# Reading an Interface: A Minibinder on HslJ

The binder covers a patch of strands and one loop on its target, and the patch is mixed in character. Arginines give it positive charge, a tyrosine and a phenylalanine offer flat aromatic surface, and a few acidic side chains sit among them. The target is the heat shock protein HslJ from Paracoccus, shown as a sequence that may be only one domain of it. The binder is a minibinder of 86 residues.

Target sequence: MRLRLSLAALPLVLLAACGAPGGGSQFLAPGASYTVTQIDGRPAPEGVTLEVTETGRIAGQAPCNRYFATLAPTATGIEISAPGVTRMACLDRERTAAETAFLAALEGPRTVLPGTAPGQLALREGNRTRLLLVRAQ

Starting binder sequence: MKRFIEILRKYGIDVYPSDKFIEEKSKYFTESEVLEIVREIKKRREEAYSFEVENSKGDIFEAFVMIKDGKPGIKAIFRIRRRRRR

This is the structural model for those sequences.
């Protein structure tokens, strides 16, 4: 007798392909941390970050100030809304302009796609990449 | 309302997100730690700022504060994933 009873109690978990249409919100789960490398196609200042600090919350370093915002998954990706920003003295006009651009690129509905490099993530509006991110260590 | 929000309001600190959002953080802080948050807020004069606060378990939080009509208020407080310096 060589018939063994197999435990066939495996759920179809393996069939849970990441398949949410317009998904990618899994790249922005709590604990995810990124450096912002481009803002609307231009190099970001050093030290600009985006961290998912808890469900529904992002925070980080904008070009001059600390910021936070609400993060929500959507059918097509994510929406970032209700940003709050500190109002510290900025070092210069270039950083001020970059911060304005960063916050404008941040807020709104975005699709979330992996970039071409390992750990890279693009937050897009249509076919326009608003923010380019790299997973932080 | 729980103790965290009650203490903030007792000391004249507004709470701008819904009470539930701030109330959910009460489990991370003792009463004395909430009073430390109050003291930090009362030291500052900036229109909008953030600061870090550590609880007794070593969790690091960032609080965002603004002053509106001369009165400080907490806009957000959330746990962050930063190593403490040693």
């Amino acid at each position: 007798m060589r018939l063994r009873l197999s435990l066939a109690a495996l759920p179809l978990v393996l069939l849970a392909a990441c398949g949410a249409p317009g998904g990618g919100s899994q790249f922005l789960a709590p604990g995810a941390s990124y450096t912002v490398t481009q803002i609307d196609g231009r190099p970001a200042p050093e030290g600009v970050t985006l961290e998912v600090t808890e469900t529904g919350r992002i925070a980080g370093q904008a070009p001059c100030n600390r910021y936070f915002a609400t993060l929500a998954p959507t059918a097509t990706g994510i929406e970032i809304s209700a940003p709050g920003v500190t109002r510290m003295a900025c070092l210069d006009r270039e950083r001020t302009a970059a911060e304005t651009a960063f916050l404008a690129a941040l807020e709104g509905p975005r699709t979330v796609l992996p970039g071409t490099a390992p750990g890279q993530l693009a937050l897009r509006e249509g076919n326009r990449t608003r923010l380019l991110l790299v997973r932080a260590q | 309302m729980k103790r965290f929000i009650e203490i903030l309001r007792k000391y004249g600190i507004d709470v701008y997100p819904s009470d539930k959002f701030i109330e959910e953080k009460s489990k991370y802080f003792t009463e004395s730690e909430v009073l430390e948050i109050v003291r930090e807020i009362k030291k500052r004069r900036e229109e909008a700022y953030s600061f870090e606060v550590e609880n007794s378990k070593g969790d690091i939080f960032e609080a965002f504060v603004m002053i509106k009509d001369g009165k400080p208020g907490i806009k957000a407080i959330f746990r962050i994933r930063r190593r403490r310096r040693r």

On the target, the strands contribute Glu51, Thr53, Glu54, Arg57, Ala59, Arg66, Tyr67 and Phe68, and the loop contributes Val85, Thr86, Arg87 and Met88. Every structure here is modelled, and every verdict on binding is a prediction drawn from the modelled interface, not a measurement.

All mutations are in the binder. Each design is compared with the parent, the best design so far, which at first is the starting binder.

## 1. p.Phe64Met, p.Lys75Leu, p.Ala76Glu

In the parent, Phe64 on strand 2 lies against target Arg66, Tyr67, Phe68 and Thr86, while Lys75 and Ala76 on strand 3 both rest on target Phe68. What happens when a flexible thioether replaces the ring, a greasy side chain replaces the lysine and an acid replaces the small alanine?

The combination is predicted to be strongly deleterious, so the parent is unchanged. The model no longer settles on a trustworthy placement, which leaves no new contacts to interpret. One possible reason is that a charged Glu76 suits the aromatic face of Phe68 poorly, but the three changes cannot be separated.

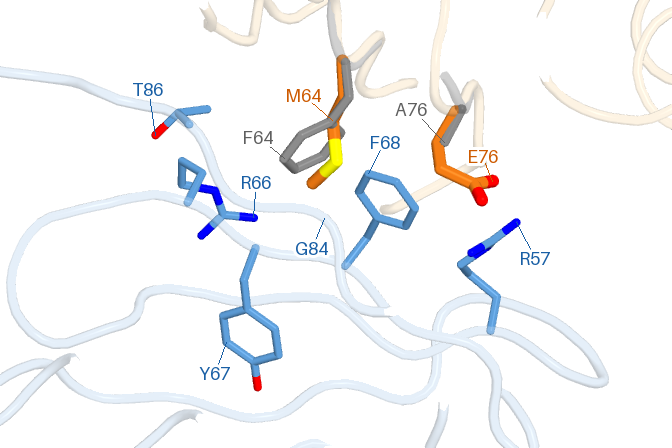
Close-up of p.Phe64Met and p.Ala76Glu laid onto the earlier design's pose, with old side chains gray, new ones orange and target residues Arg57, Arg66, Tyr67, Phe68, Gly84 and Thr86 blue. Only one of the repeated predictions is pictured each time, with dashes for its possible hydrogen bonds; the text follows the consensus of the predictions, so the two can differ.

## 2. p.Phe21Val, p.Phe64Leu, p.Ala76Leu

Phe21 on helix 2 packs against target Arg57; Phe64 and Ala76 hold the places just described. Can three aliphatic side chains do the work of two rings and an alanine?

This design is expected to hurt binding badly, and the parent stays. Again no reliable docked arrangement emerges. Both aromatic rings are gone, which may cost contact area, though the larger Leu76 could matter just as much.

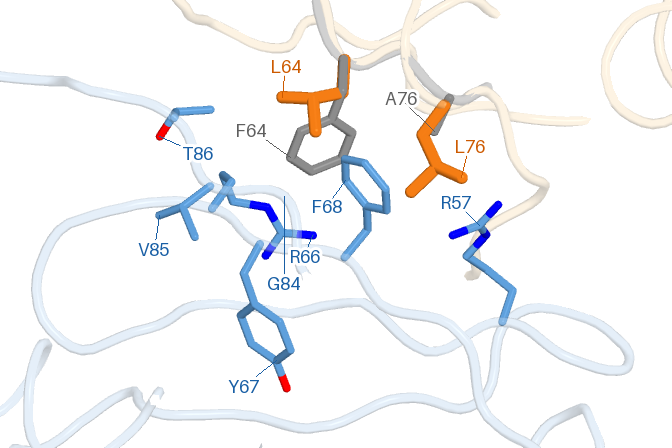
Close-up of p.Phe64Leu and p.Ala76Leu laid onto the earlier design's pose, with target residues Arg57, Arg66, Tyr67, Phe68, Gly84, Val85 and Thr86.

## 3. p.Phe21Tyr, p.Ala48Ser, p.Phe64Trp

Now the rings are kept but altered. Phe21 touches target Arg57, and Phe64 covers its four target residues. Ala48 on strand 1 packs on target Thr86 and Arg87 and shares a backbone-to-backbone hydrogen bond with Arg87. Do a hydroxyl at 21, another at 48 and a bigger ring at 64 improve matters?

The prediction is strongly deleterious; the parent is retained. Yet the contact list looks busy: Tyr21 hydrogen-bonds to target Glu54, Ser48 to the backbone of Val85, and Trp64 reaches Gly84 and Val85 as well as the old partners. The whole binder shifts, however, and its Glu47 no longer packs on Arg87. Trp64 may be too large for the original fit, but the mixture does not prove it.

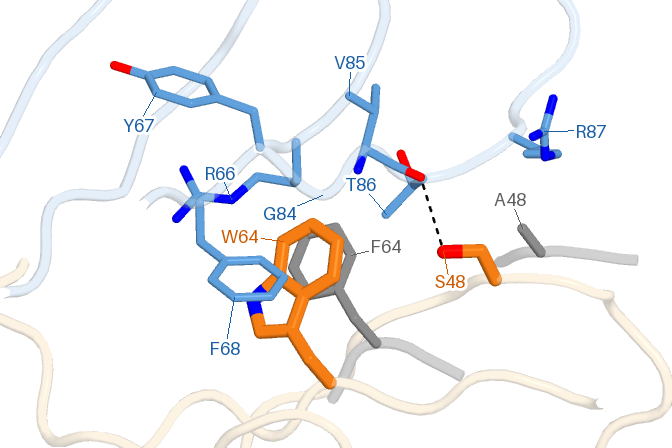
Close-up of p.Phe64Trp and p.Ala48Ser with target residues Arg66, Tyr67, Phe68, Gly84, Val85, Thr86 and Arg87.

## 4. p.Glu47Ser, p.Tyr49Arg, p.Arg81Ala

Glu47, in a loop, packs on target Arg87 and forms a salt bridge with it. Tyr49 on strand 1 only grazes Thr86. Arg81, in a later loop, packs on target Gly31 and hydrogen-bonds to Glu51 through its backbone. What follows if the acid is lost, a positive charge is added and the loop arginine is trimmed?

A large loss is predicted, and the parent carries on. Ser47 makes only slight contact with Arg87, Arg49 now packs on target Met88, and Ala81 holds no steady contact. The lost charge pairing with Arg87 is a plausible contributor, but its share is unknown.

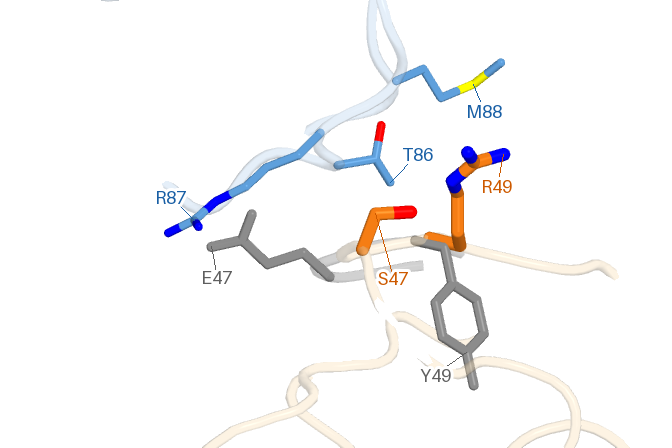
Close-up of p.Tyr49Arg and p.Glu47Ser with target residues Thr86, Arg87 and Met88.

## 5. p.Glu62Leu

Glu62 on strand 2 forms a salt bridge with target Arg66. Can a hydrophobic side chain of similar length replace it?

On its own, this mutation is predicted to be deleterious, and the parent keeps Glu62. Leu62 still packs on Arg66, so contact survives while charge pairing does not. The likely inference is that an arginine here is better matched by an acid than by a greasy side chain.

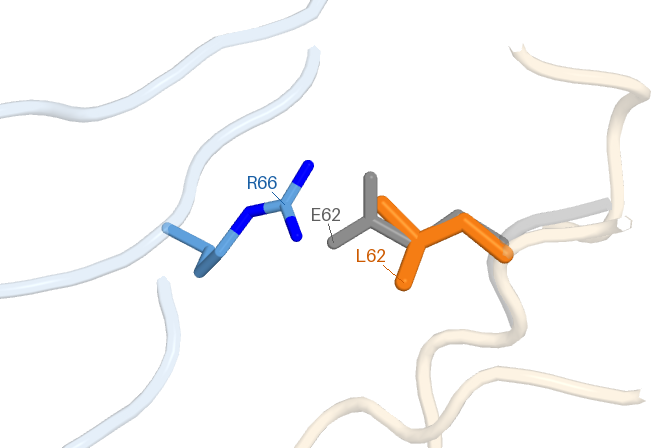
Close-up of p.Glu62Leu with target residue Arg66.

## 6. p.Phe21Glu

Phe21 packs on target Arg57, with the acidic Glu54 nearby. Does swapping the ring for a negative charge help or hurt?

It is predicted to be beneficial, so p.Phe21Glu is carried forward in a new parent. Glu21 forms a salt bridge with Arg57, a probable source of the gain. Elsewhere, the binder's Ile80 now packs on target Thr53, and its Arg83 comes near the like-charged Arg66.

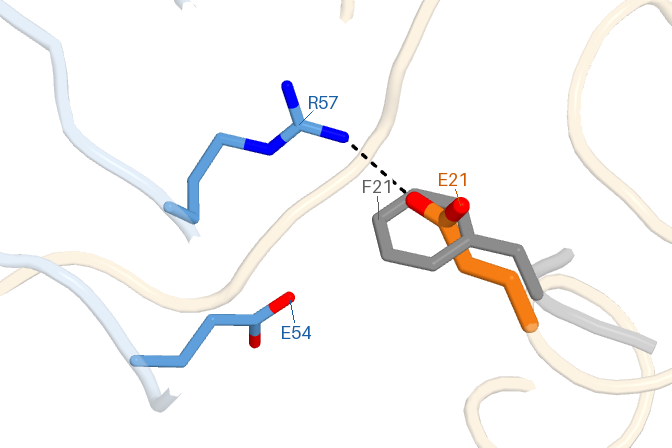
Close-up of p.Phe21Glu with target residues Glu54 and Arg57.

## 7. p.Phe64Leu

With Glu21 in place, Phe64 still packs on target Arg66, Tyr67, Phe68 and Thr86. Is leucine, tested here alone, an adequate stand-in?

Binding is expected to suffer greatly, and the parent does not change. The model finds no dependable placement for the binder. Since this is the only mutation, the loss traces to position 64, perhaps because leucine lacks the broad, flat surface of a ring.

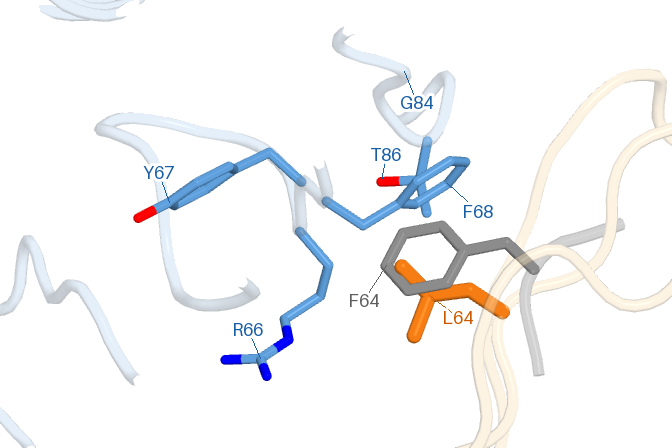
Close-up of p.Phe64Leu with target residues Arg66, Tyr67, Phe68, Gly84 and Thr86.

## 8. p.Phe64Tyr, p.Lys75Arg, p.Arg79His

Phe64 keeps its four partners, Lys75 packs on target Phe68, and Arg79 on strand 3 lightly touches Thr53 and Glu54. Would a ring with a hydroxyl, a different positive side chain and a histidine serve better?

The trio is predicted to be deleterious, leaving the parent as it was. Tyr64 retains all the old packing and adds a hydrogen bond to the backbone of target Tyr67. Arg75 still packs on Phe68, His79 gains a hydrogen bond from its backbone to Glu54, and Arg83 moves away from Arg66. These contacts do not explain the loss.

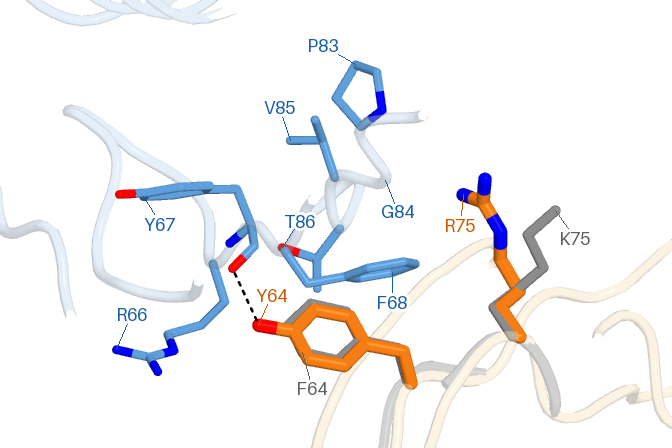
Close-up of p.Phe64Tyr and p.Lys75Arg with target residues Arg66, Tyr67, Phe68, Pro83, Gly84, Val85 and Thr86.

## 9. p.Phe64Tyr

What does the tyrosine do alone, where Phe64 meets Arg66, Tyr67, Phe68 and Thr86 on the target?

By itself it is expected to hurt, and Phe64 remains in the parent. The packing is preserved and the hydrogen bond to Tyr67's backbone is again present, so a longer contact list does not mean a better prediction. Perhaps the added polar group sits uncomfortably in a largely packed spot, though the contacts do not show this.

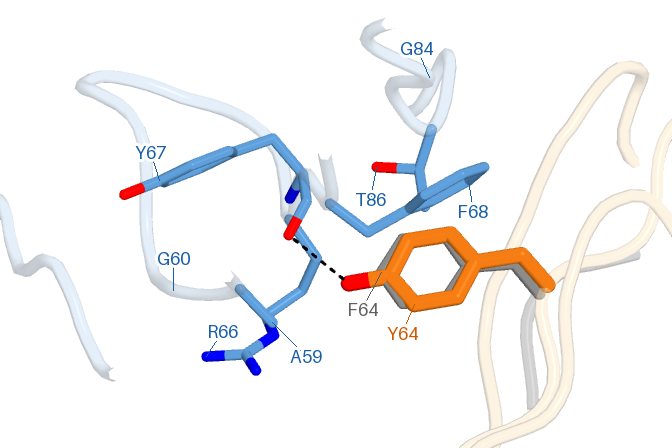
Close-up of p.Phe64Tyr with target residues Ala59, Gly60, Arg66, Tyr67, Phe68, Gly84 and Thr86.

## 10. p.Met66Glu, p.Ile77Phe, p.Ile80Leu

Met66 on strand 2 and Ile77 on strand 3 have no steady contact with the target, while Ile80, in a loop, packs on Thr53. What do a new acid, a new ring and a reshaped aliphatic side chain bring together?

The set is predicted to be beneficial, and all three mutations join p.Phe21Glu in the parent. Glu66 forms a salt bridge with target Arg87, and the binder's Glu46 now packs on Met88. Phe77 still does not touch the target, Leu80 makes only light contact with Glu51 and Thr53, and Arg83 no longer crowds Arg66. The new charge pair is the clearest candidate for the gain, but no variant isolates it.

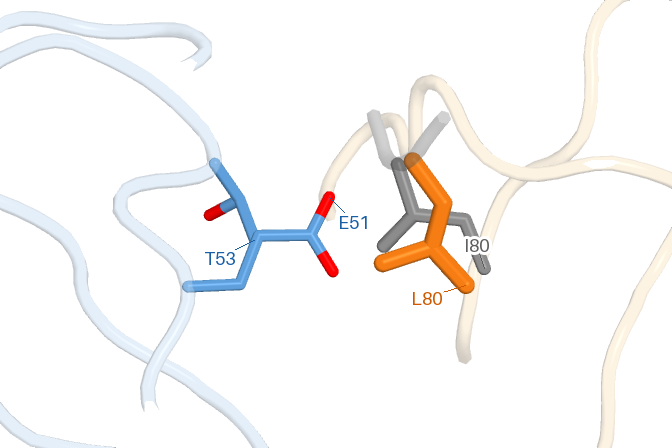
Close-up of p.Ile80Leu with target residues Glu51 and Thr53.

## 11. p.Glu47Asp, p.Lys75His, p.Phe78Pro

Glu47 forms a salt bridge with target Arg87, and Lys75 packs on Phe68. Phe78 on strand 3 spreads over Thr53, Glu54, Arg57, Ala59 and Phe68. Can a shorter acid, a histidine and a proline take over?

The answer is predicted to be deleterious, so the parent stands. Asp47 only brushes Arg87, His75 still packs on Phe68, and Pro78 keeps just Thr53. The small, ringless proline covers far less of the target, a likely part of the loss, although Asp47 may add to it.

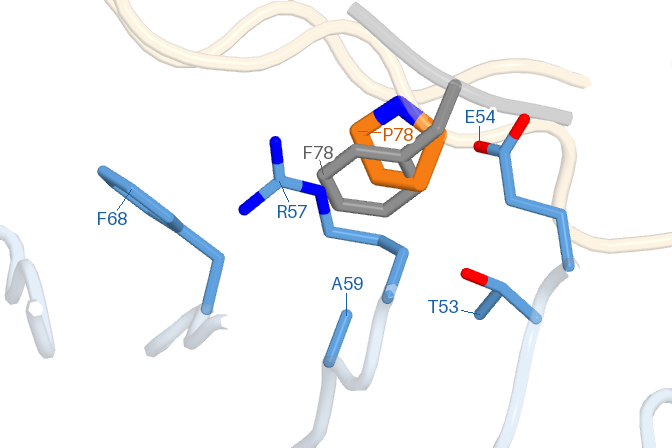
Close-up of p.Phe78Pro with target residues Thr53, Glu54, Arg57, Ala59 and Phe68.

## 12. p.Tyr49Arg, p.Phe64Tyr, p.Arg82Lys

Tyr49 lightly touches target Thr86 and Met88, Phe64 holds its usual four partners, and Arg82 skims Glu51. How do these three changes fare together in the newer parent?

They are expected to hurt severely, and none is kept. No convincing docked arrangement is found. Tyrosine at 64 is already predicted to be unfavorable alone, and Arg49 puts extra positive charge near an arginine-bearing loop, but their shares remain unresolved.

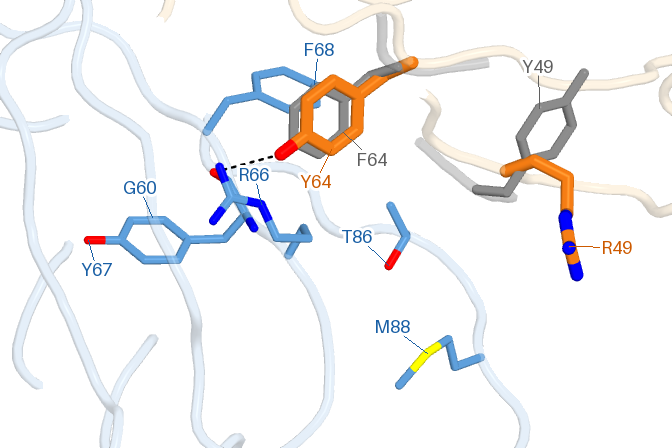
Close-up of p.Phe64Tyr and p.Tyr49Arg with target residues Gly60, Arg66, Tyr67, Phe68, Thr86 and Met88.

## 13. p.Leu80Pro

Leu80 makes slight contact with target Glu51 and Thr53. Does it matter if proline fills this loop position?

It does: the mutation is predicted to be deleterious, and Leu80 stays. Pro80 touches the same two residues just as lightly, so the contacts offer no explanation. Proline's restriction of the binder's own loop is one possibility.

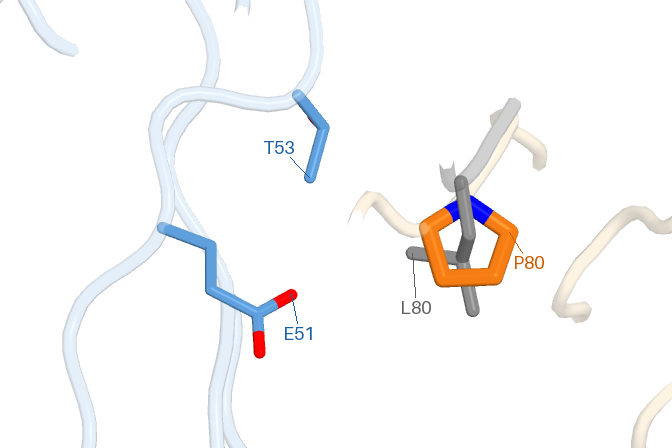
Close-up of p.Leu80Pro with target residues Glu51 and Thr53.

## 14. p.Ser32Glu

Ser32 sits on helix 3 without a steady target contact. Does an added negative charge there influence an arginine-rich partner?

The prediction is neutral, and the parent keeps serine. Glu32 makes no steady contact either, which fits a position too remote to take part.

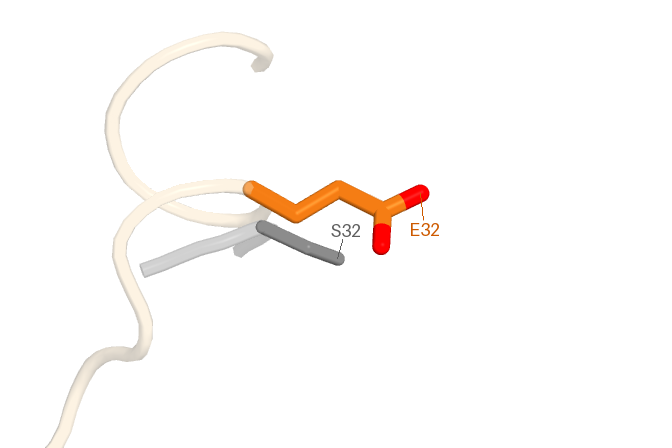
Close-up of p.Ser32Glu, where no target residue is close enough to be drawn.

## 15. p.Lys25Met, p.Phe64Ile, p.Leu80Glu

Lys25 on helix 2 forms a salt bridge with target Glu54, Phe64 packs on its four residues, and Leu80 grazes Glu51 and Thr53. What if the positive charge goes, the ring becomes a branched aliphatic and an acid enters the loop?

Together they are predicted to be strongly deleterious, and the parent is untouched. The binder has no reliable modelled placement. Met25 cannot pair with Glu54, and Glu80 would bring negative charge toward acidic Glu51; either could contribute, as could the missing ring.

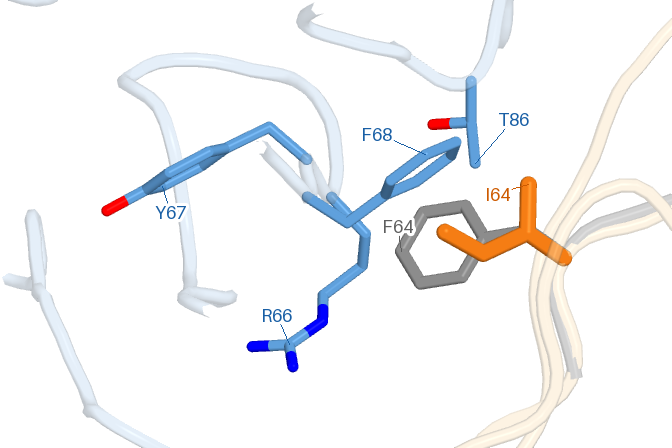
Close-up of p.Phe64Ile laid onto the earlier design's pose, with target residues Arg66, Tyr67, Phe68 and Thr86.

## 16. p.Phe64Trp, p.Ala76Met, p.Arg79Ser

Phe64 packs on Arg66, Tyr67, Phe68 and Thr86, Ala76 on Phe68, and Arg79 barely reaches Thr53 and Glu54. Do larger side chains at 64 and 76, with a smaller one at 79, tighten the fit?

A severe loss is predicted instead, and the parent holds. Trp64 keeps the old contacts and adds Val85, Met76 still packs on Phe68, and Ser79 touches what Arg79 did. But Glu21 loses its salt bridge with Arg57, and Phe78 no longer packs on Glu54. The added bulk may disturb neighboring contacts, though which side chain is responsible is unclear.

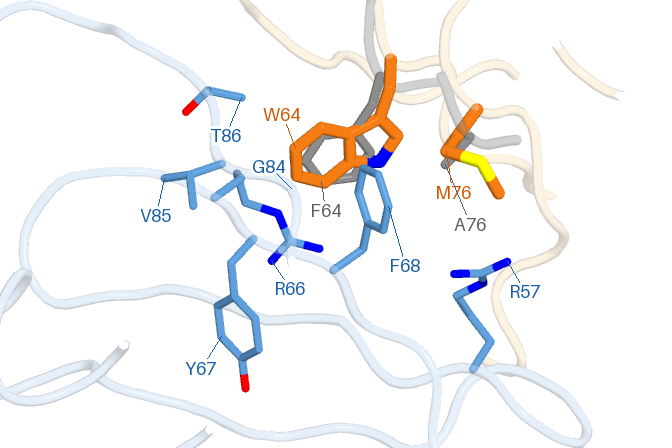
Close-up of p.Phe64Trp and p.Ala76Met with target residues Arg57, Arg66, Tyr67, Phe68, Gly84, Val85 and Thr86.

## 17. p.Glu47Gln

Glu47 forms a salt bridge with target Arg87. How much does its charge matter if the side chain keeps nearly the same size?

Very little, it seems: the mutation is predicted to be neutral, and the parent retains Glu47. Gln47 only lightly touches Arg87. Glu66 also pairs with that arginine in the parent, which may soften the loss.

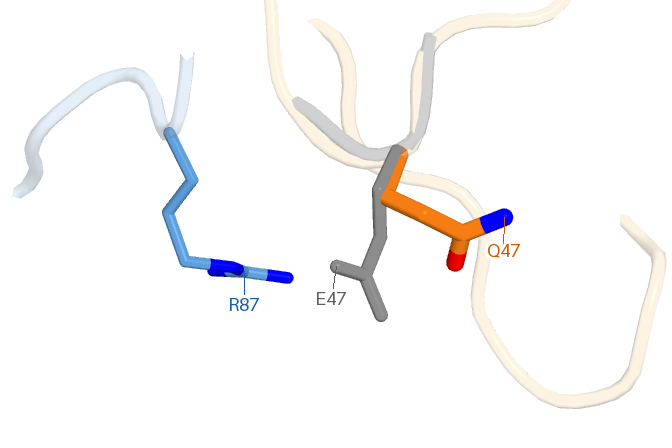
Close-up of p.Glu47Gln with target residue Arg87.

## What this target wants from a binder

The best design overall is the parent formed in design 10, carrying p.Phe21Glu, p.Met66Glu, p.Ile77Phe and p.Ile80Leu. It is predicted to be far better than the starting binder.

Final binder sequence: MKRFIEILRKYGIDVYPSDKEIEEKSKYFTESEVLEIVREIKKRREEAYSFEVENSKGDIFEAFVEIKDGKPGIKAFFRLRRRRRR

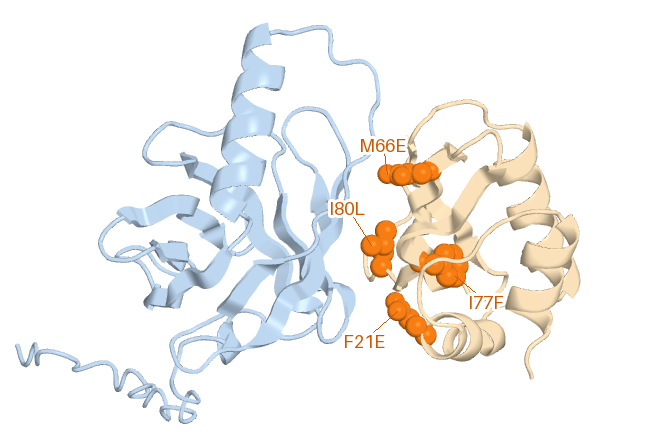
The whole final complex, with the target pale blue, the binder pale orange and the side chains that differ from the start shown as orange spheres.

The predictions favor a phenylalanine at binder position 64, set against target Arg66, Tyr67, Phe68 and Thr86. Leucine and tyrosine each hurt there alone; methionine, isoleucine and tryptophan appear only in losing combinations. Phe78 covers a broad neighboring area, and its replacement by proline fares poorly, though only alongside other changes. Lys75 and Ala76 complete the packing on Phe68, but no variant tests either alone.

Around that core, the predictions favor acids facing the target's arginines. Glu21 opposite Arg57 and Glu62 opposite Arg66 have the clearest support, each from a single mutation. Glu66 opposite Arg87 is promising but arrived with two other changes, while Glu47, facing the same arginine, can become glutamine at no predicted cost. Lys25 suits target Glu54 by charge, though its loss is tested only in a mixture.

The predictions advise against giving up the ring at 64, replacing the acid at 62 with a greasy side chain, or placing proline at 80. They also caution against judging a mutation by its number of contacts: tyrosine at 64 gains a hydrogen bond and is still expected to hurt. Position 32, far from the target, offers little leverage, at least for a change to glutamate.